The target is a ribbon-helix-helix domain protein from Leptospira, the antitoxin component of a toxin-antitoxin system. The site is mostly helical, with hydrophobic side chains set among charged ones, and the binder is a 126-residue nanobody.

Target sequence: MNSNLKEIDAVTEQLKSVQLALDYFKEKQLKRESVSEAAVEFVEKASLVLDRAERSEITLSEDQRRKIKNNLLKIRASLVKNQE

Starting nanobody: EVQLVESGGGVVQPGGSLRLSCAASGFTFSFASMYWYRQAAGIERELIASILAGVRTNYVDSVKGRFTISRDNSENTMYLQMNSLRAEDTGLYYCAKGSLRRIPGSGRYKLVPDVWGQGTLVTVSS

Here is the predicted structure of the unmutated complex.
């Protein structure tokens, strides 16, 4: 029970962290500010969560995996366009 | 466990070329932010090139136009192509993987080099 609760808390914290990074990226984008730092942070956090799900260290639904990966690829593409 | 192993160093004449390799394991290579650093005798390691989120490359002015990062995701390997080498390029070359570090007093994170290889020696003899 306590180990299961700690695992659930860890997954929740990681998903919150990914969501906060996404929200921050969107805020920068809306304000027309540089997004590069926010994009790198999001990509790193999202890739860690996807890695852990691939290794079965955490459980994500198919929809969660798809949404996170789609956002990762979209936000990563902003780094290429901003390389000027 | 994250591991990085550099190779490809050697002795070359000024104006010559070398390609360094950084073989990586223990993480999703294609999305990772990675770095090349070098260290000349008697000074601190200096950042010379980076690839952020696996796609955005940056170079310091002293190597722009001469050095190029590339990667092969199927081999989990990052490369540094070094052309037009100069005596001041002599040093120990390291690759590094970025990891997020929490900024104190903030809900934000900063990407910093965390895991390092052991380095490969480049000597440009005049």
């Amino acid at each position: 029970m306590n180990s299961n609760l700690k695992e659930i808390d860890a997954v929740t914290e990681q998903l919150k962290s990914v969501q906060l990074a996404l929200d921050y990226f969107k805020e920068k984008q809306l304000k027309r500010e540089s997004v590069s730092e926010a994009a790198v942070e999001f990509v790193e956090k999202a890739s860690l969560v996807l890695d852990r799900a691939e290794r079965s260290e955490i459980t994500l639904s198919e929809d969660q995996r798809r949404k996170i990966k789609n956002n990762l690829l979209k936000i990563r593409a902003s780094l290429v366009k901003n390389q000027e | 466990e994250v591991q990085l192993v550099e190779s490809g160093g050697g002795v070359v004449q000024p104006g010559g070329s070398l390609r360094l390799s950084c073989a990586a394991s223990g993480f999703t290579f294609s999305f990772a932010s990675m770095y090349w650093y070098r260290q000349a005798a008697g000074i601190e390691r200096e950042l010379i090139a980076s690839i952020l989120a696996g796609v955005r490359t940056n170079y310091v002015d002293s190597v722009k136009g001469r050095f190029t990062i590339s990667r092969d995701n199927s081999e989990n390997t990052m490369y540094l192509q070094m052309n037009s080498l100069r005596a001041e390029d002599t040093g120990l070359y390291y690759c590094a993987k970025g990891s997020l570090r929490r900024i104190p007093g903030s809900g934000r994170y900063k990407l910093v080099p965390d895991v390092w290889g052991q380095g490969t020696l480049v000597t440009v003899s005049s």

All structures and binding effects here are predictions, not measurements. Numbering is sequential along each chain, with no antibody scheme. Replacements are always in the binder, and the residues they touch are the target's. Each variant is made from, and compared with, the best design so far.

F31->E changes a CDR1 residue that rests against target S47, L72, L73 and R76. In the modelled complex, this variant binds far less favorably than the starting design. It has no reliable binding pose, plausibly because a charge replaces a ring lying against leucines.

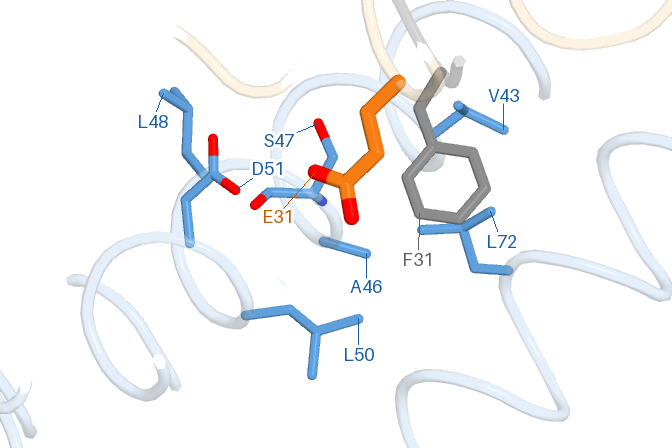
F31->E laid onto the earlier pose, with the old side chain gray, the new one orange and target residues, including V43, S47 and L72, blue. The close-ups each come from a single predicted structure, whose polar contacts are dashed; a bond that most other predictions lack is treated as absent in the text.

S99->N and R108->Y come together in CDR3, where S99 grazes E44, and R108 touches Y24 and forms a salt bridge with E41. This variant is predicted to be a weaker binder. Neither new residue holds a steady contact, and losing the salt bridge may contribute.

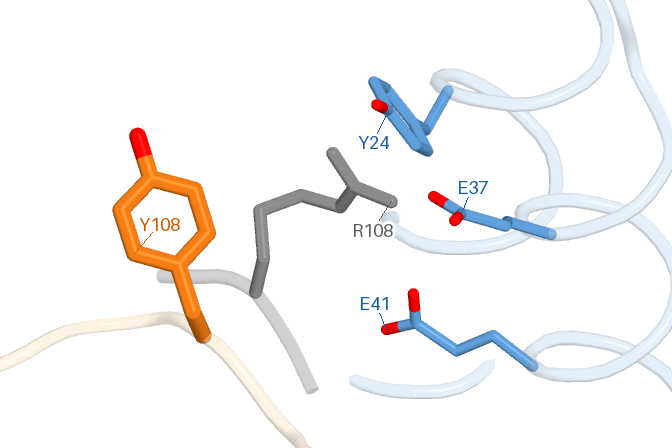
R108->Y with target Y24, E37 and E41.

R56->L is paired with L100->Y. In CDR2, R56 hydrogen-bonds to S36 and the N82 backbone and touches L79 and Q83, while L100 in CDR3 meets E41, E44 and K45. The pair greatly hurts computed binding. No dependable pose emerges to show which replacement is responsible.

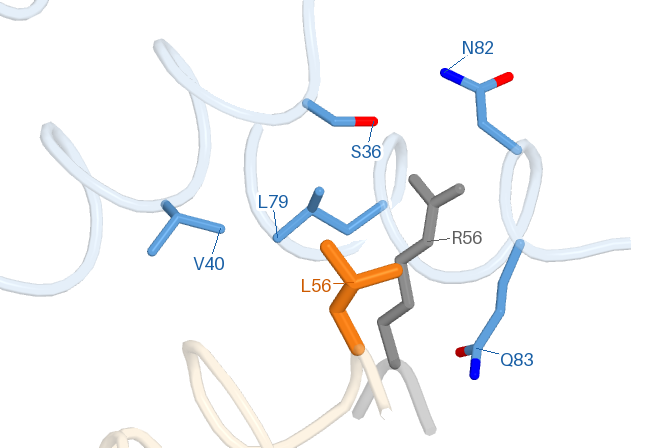
R56->L with target S36, L79, N82 and Q83.

A53->W alters a CDR2 residue nestled against V43 and R76, and R108->M removes the arginine paired with E41. The variant is expected to bind far less favorably. Its placement is uncertain, but tryptophan may be too bulky, and methionine cannot form the salt bridge.

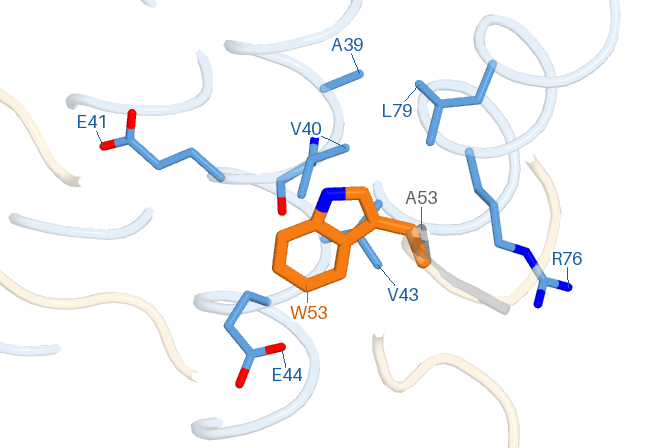
A53->W laid onto the earlier pose, with target V40, V43 and R76.

Y109->N and L111->I change CDR3 residues touching E41 and K45, and V40 and E44, respectively. The variant is predicted to be about equally effective and is not kept. N109 hydrogen-bonds to K45 and, through its backbone, to E41, while I111 retains only E44. New polar contacts may offset lost packing.

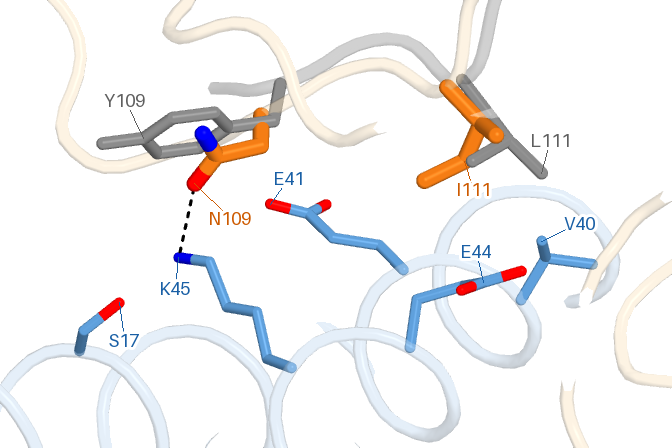
Y109->N and L111->I with target V40, E41, E44 and K45.

S33->A, L100->I and Y109->R are combined. S33 in CDR1 skims V40, while L100 and Y109 both meet E41 and K45, with L100 also reaching E44. The combination badly hurts modelled binding. Without a trustworthy pose, the cause is unclear.

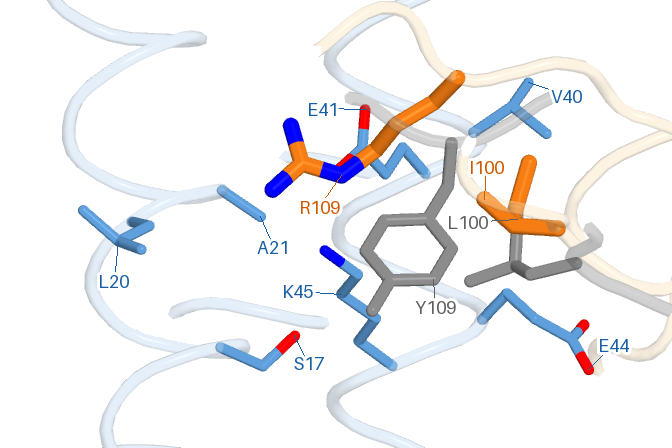
L100->I and Y109->R laid onto the earlier pose, with target E41, E44 and K45.

G26->I adds a side chain at a CDR1 position with no steady target contact. This variant is predicted to bind more favorably and becomes the best design so far. I26 makes no steady contact either, but binder F27 now lies against D51 and E54, and binder T28 trades its hydrogen bonds to D51 for contact with S47. Replacing flexible glycine probably changes how the loop presents its neighbors.

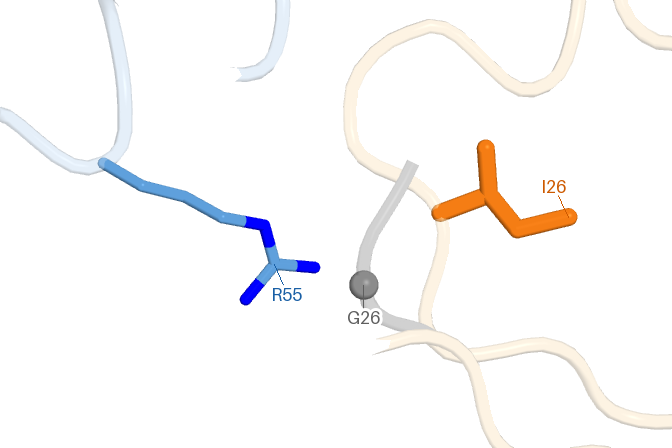
G26->I near target R55, with the old binder laid onto the new pose.

With I26 in place, A53->L, R56->A and Y109->M come together. A53 touches V43 and R76, R56 reaches S36 and Q83, and Y109 meets E41 and K45. This variant is predicted to be a much weaker binder. It cannot be placed reliably; crowding at 53 is one possible reason.

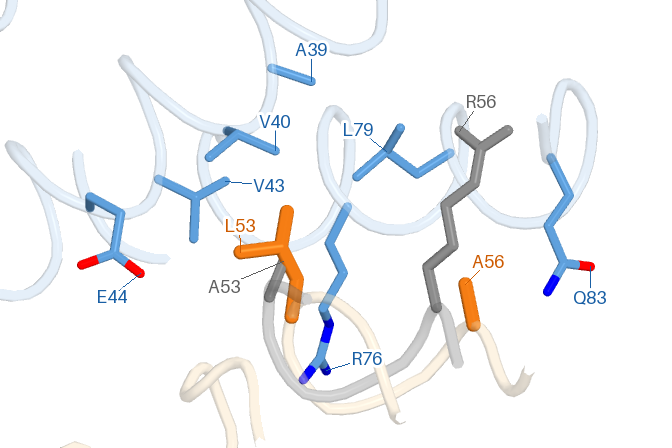
A53->L and R56->A with target V43, R76 and Q83.

I26->G restores the glycine, alongside T57->I in CDR2 and S106->G in CDR3. Of the old residues, only T57 has a steady contact, a hydrogen bond to Q83. The set hurts computed binding, so I26 stays. I57 bonds to Q83 through its backbone, but binder F27 loses D51 and E54, suggesting that the CDR1 rearrangement is undone.

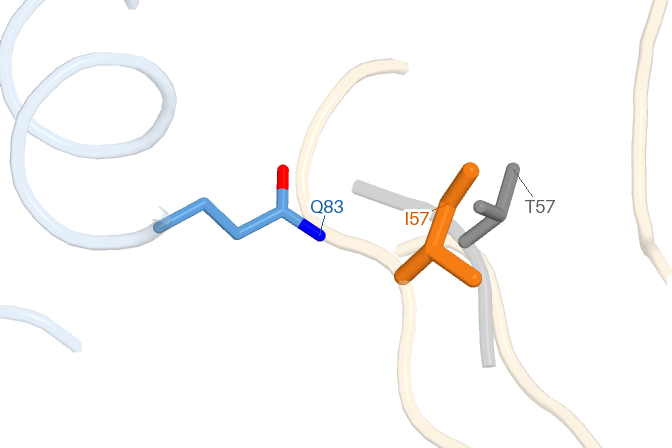
T57->I with target Q83.

L52->R changes a CDR2 residue that currently has no steady contact, and L111->T changes one touching V40 and E44. The variant is predicted to bind more favorably, and both replacements are carried forward. The pose shifts: R52 forms salt bridges with E37 and E44 and lies along V40, T111 keeps E44, and binder K97 loses its bridge to E44. Pairing arginine with these glutamates is a likely benefit, though neither replacement is tested alone.

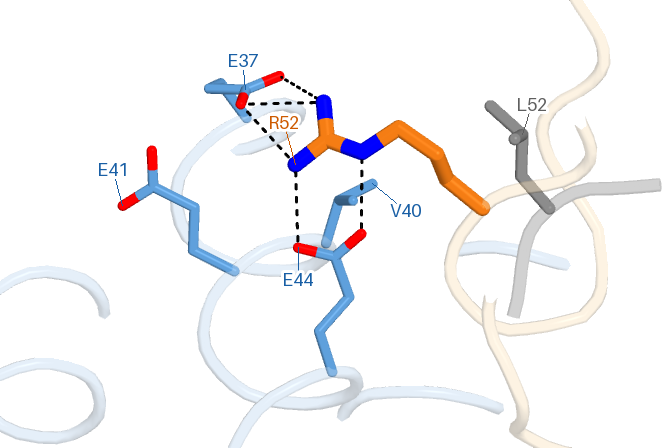
L52->R with target E37, V40, E41 and E44.

R52->K, A53->W and G98->V alter that bridging arginine, the alanine contacting V40, V43 and R76, and a CDR3 glycine brushing L48. This variant is predicted to be a far weaker binder. No convincing pose results, as in the other variants that enlarge A53, although lysine may also substitute poorly for arginine.

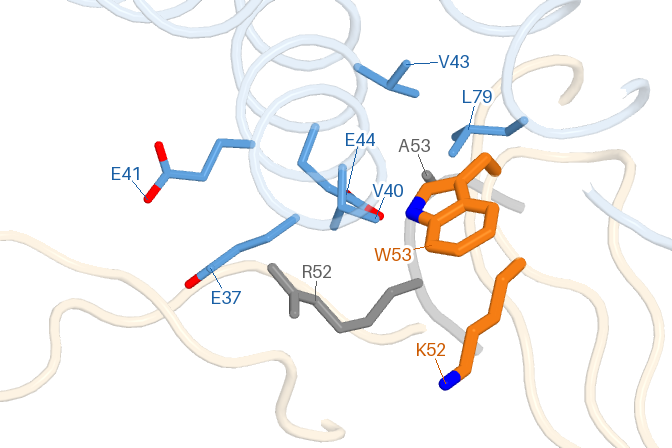
A53->W and R52->K with target E37, V40, V43 and E44.

V55->Q changes a CDR2 residue set against R76 and L79, together with R108->V, where the arginine now only grazes L20. The pair severely hurts predicted binding. The pose is unresolved, but polar glutamine may be a poor partner for L79.

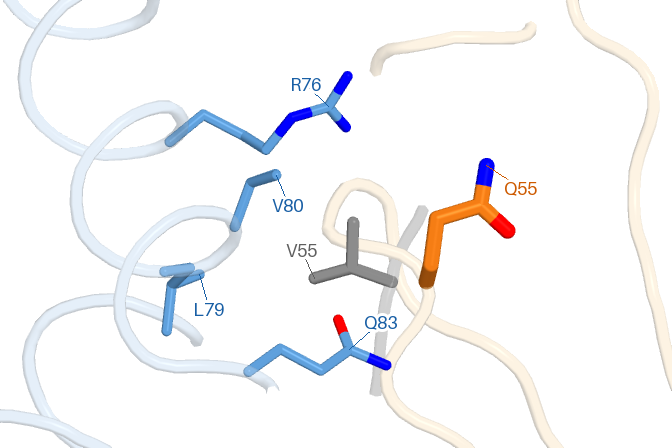
V55->Q laid onto the earlier pose, with target R76, L79 and V80.

I26->L accompanies R56->Y. At this point I26 lightly touches D51 and R55, and R56 hydrogen-bonds to S36 and contacts V40. In the modelled complex, the variant binds far less favorably. Y56 touches S36, V40 and Q83 without the hydrogen bond, and L26 only brushes R55. Binder F27 loses its backbone bond to D51 and T28 loses S47, so either loop could be responsible.

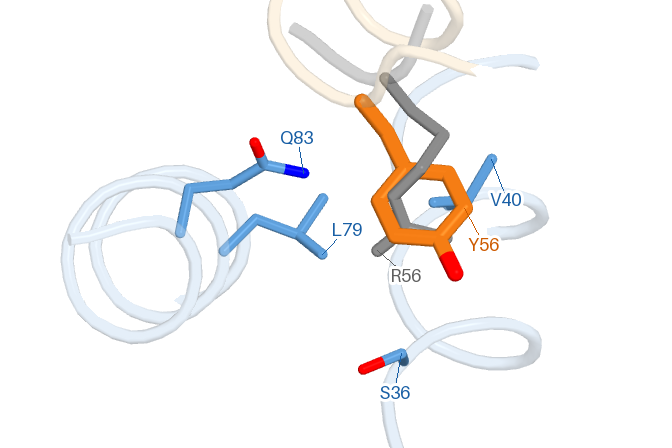
R56->Y with target S36, V40, L79 and Q83.

T28->S trims a CDR1 residue that hydrogen-bonds to the S47 backbone and fits against S47, L50 and D51. The variant is predicted to be a weaker binder. Serine keeps a hydroxyl but hardly reaches these residues, suggesting that threonine's methyl group helps seat the side chain.

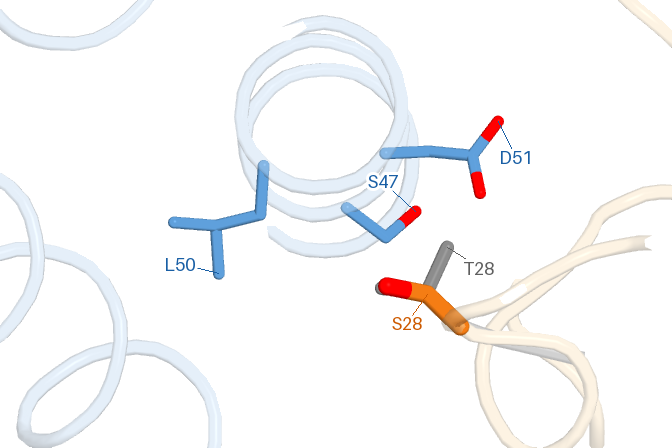
T28->S with target S47, L50 and D51.

F31->L, Y35->T and R108->S are combined. F31 sits against V43, S47, L72, L73 and R76, whereas Y35 in CDR1 only skims E44 and R108 skims L20. The combination greatly hurts computed binding. The pose shifts, none of the new residues holds a steady contact, and binder F27 loses E54 and R55. Loss of the F31 ring is a plausible cause, though not isolated here.

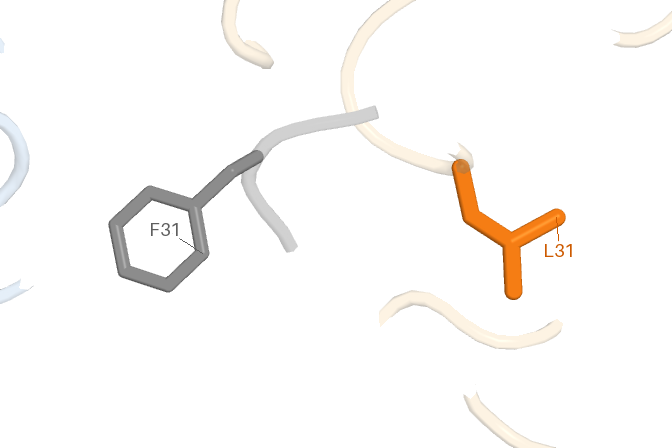
F31->L with the old binder laid onto the new pose and no target residue close enough to draw.

R56->Q alone replaces the arginine that bonds to S36 and touches V40. It is expected to bind about as favorably as the best design so far and is not kept. Glutamine preserves the S36 hydrogen bond, so the positive charge appears dispensable.

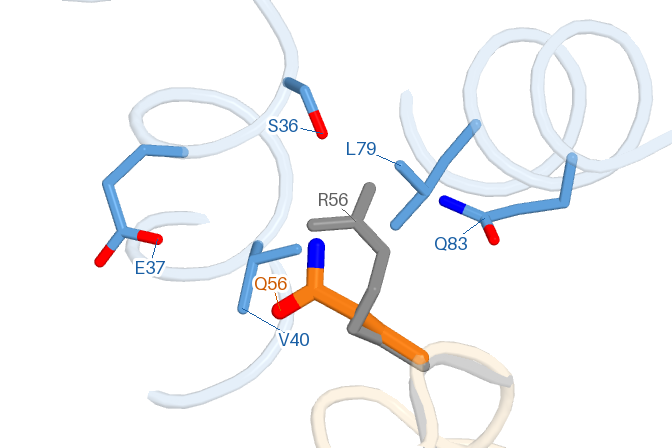
R56->Q with target S36, E37 and V40.

R56->Q returns with G98->N and Y109->A. R56 still meets S36 and V40, G98 brushes L48, and Y109 now lies against E13, Q14 and S17, with a backbone bond to K45. This variant is predicted to be a stronger binder, and all three replacements are kept. Q56 holds S36 and V40, N98 settles against L48, the A109 backbone bonds to S17, and binder R108 gains firmer contact with L20. Since R56->Q alone changes little, the gain probably involves position 98, 109 or both.

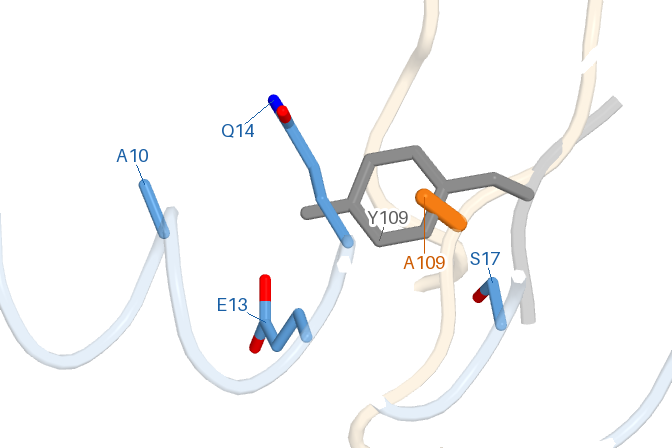
Y109->A with target A10, E13, Q14 and S17.

That variant is the best overall, carrying G26->I, L52->R, R56->Q, G98->N, Y109->A and L111->T. It is predicted to bind far better than the start, with a confidently modelled interface.

Final nanobody: EVQLVESGGGVVQPGGSLRLSCAASIFTFSFASMYWYRQAAGIERELIASIRAGVQTNYVDSVKGRFTISRDNSENTMYLQMNSLRAEDTGLYYCAKNSLRRIPGSGRAKTVPDVWGQGTLVTVSS

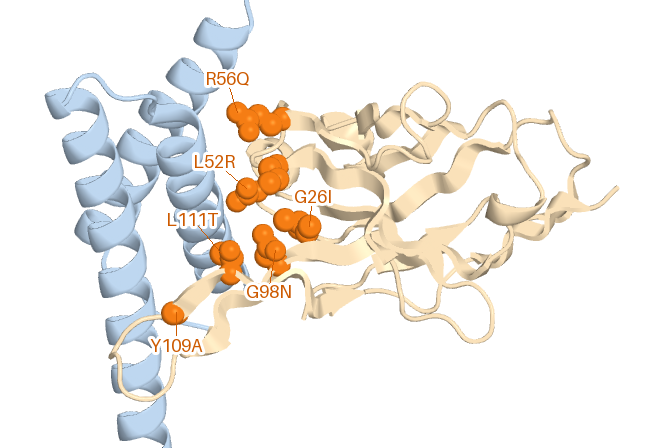
The final complex, with the target pale blue, the binder pale orange and side chains that differ from the start as orange spheres.

For this target, the predictions favor a CDR1 with aromatic F31 against target L72, L73 and R76, threonine at 28 beside S47, and isoleucine over glycine at 26, apparently to position F27. In CDR2, they favor arginine at 52 facing target E37 and E44, small A53, hydrophobic V55, and arginine or glutamine at 56 to hydrogen-bond with S36. The favored CDR3 places N98 against target L48 and has smaller residues at 109 and 111.

The clearest things to avoid are a negative charge at 31 and trimming T28. Enlarging A53, putting leucine, alanine or tyrosine at 56, and replacing V55, L100 or R108 also accompany poorer predicted binding, but only in combinations, so those cautions are less certain.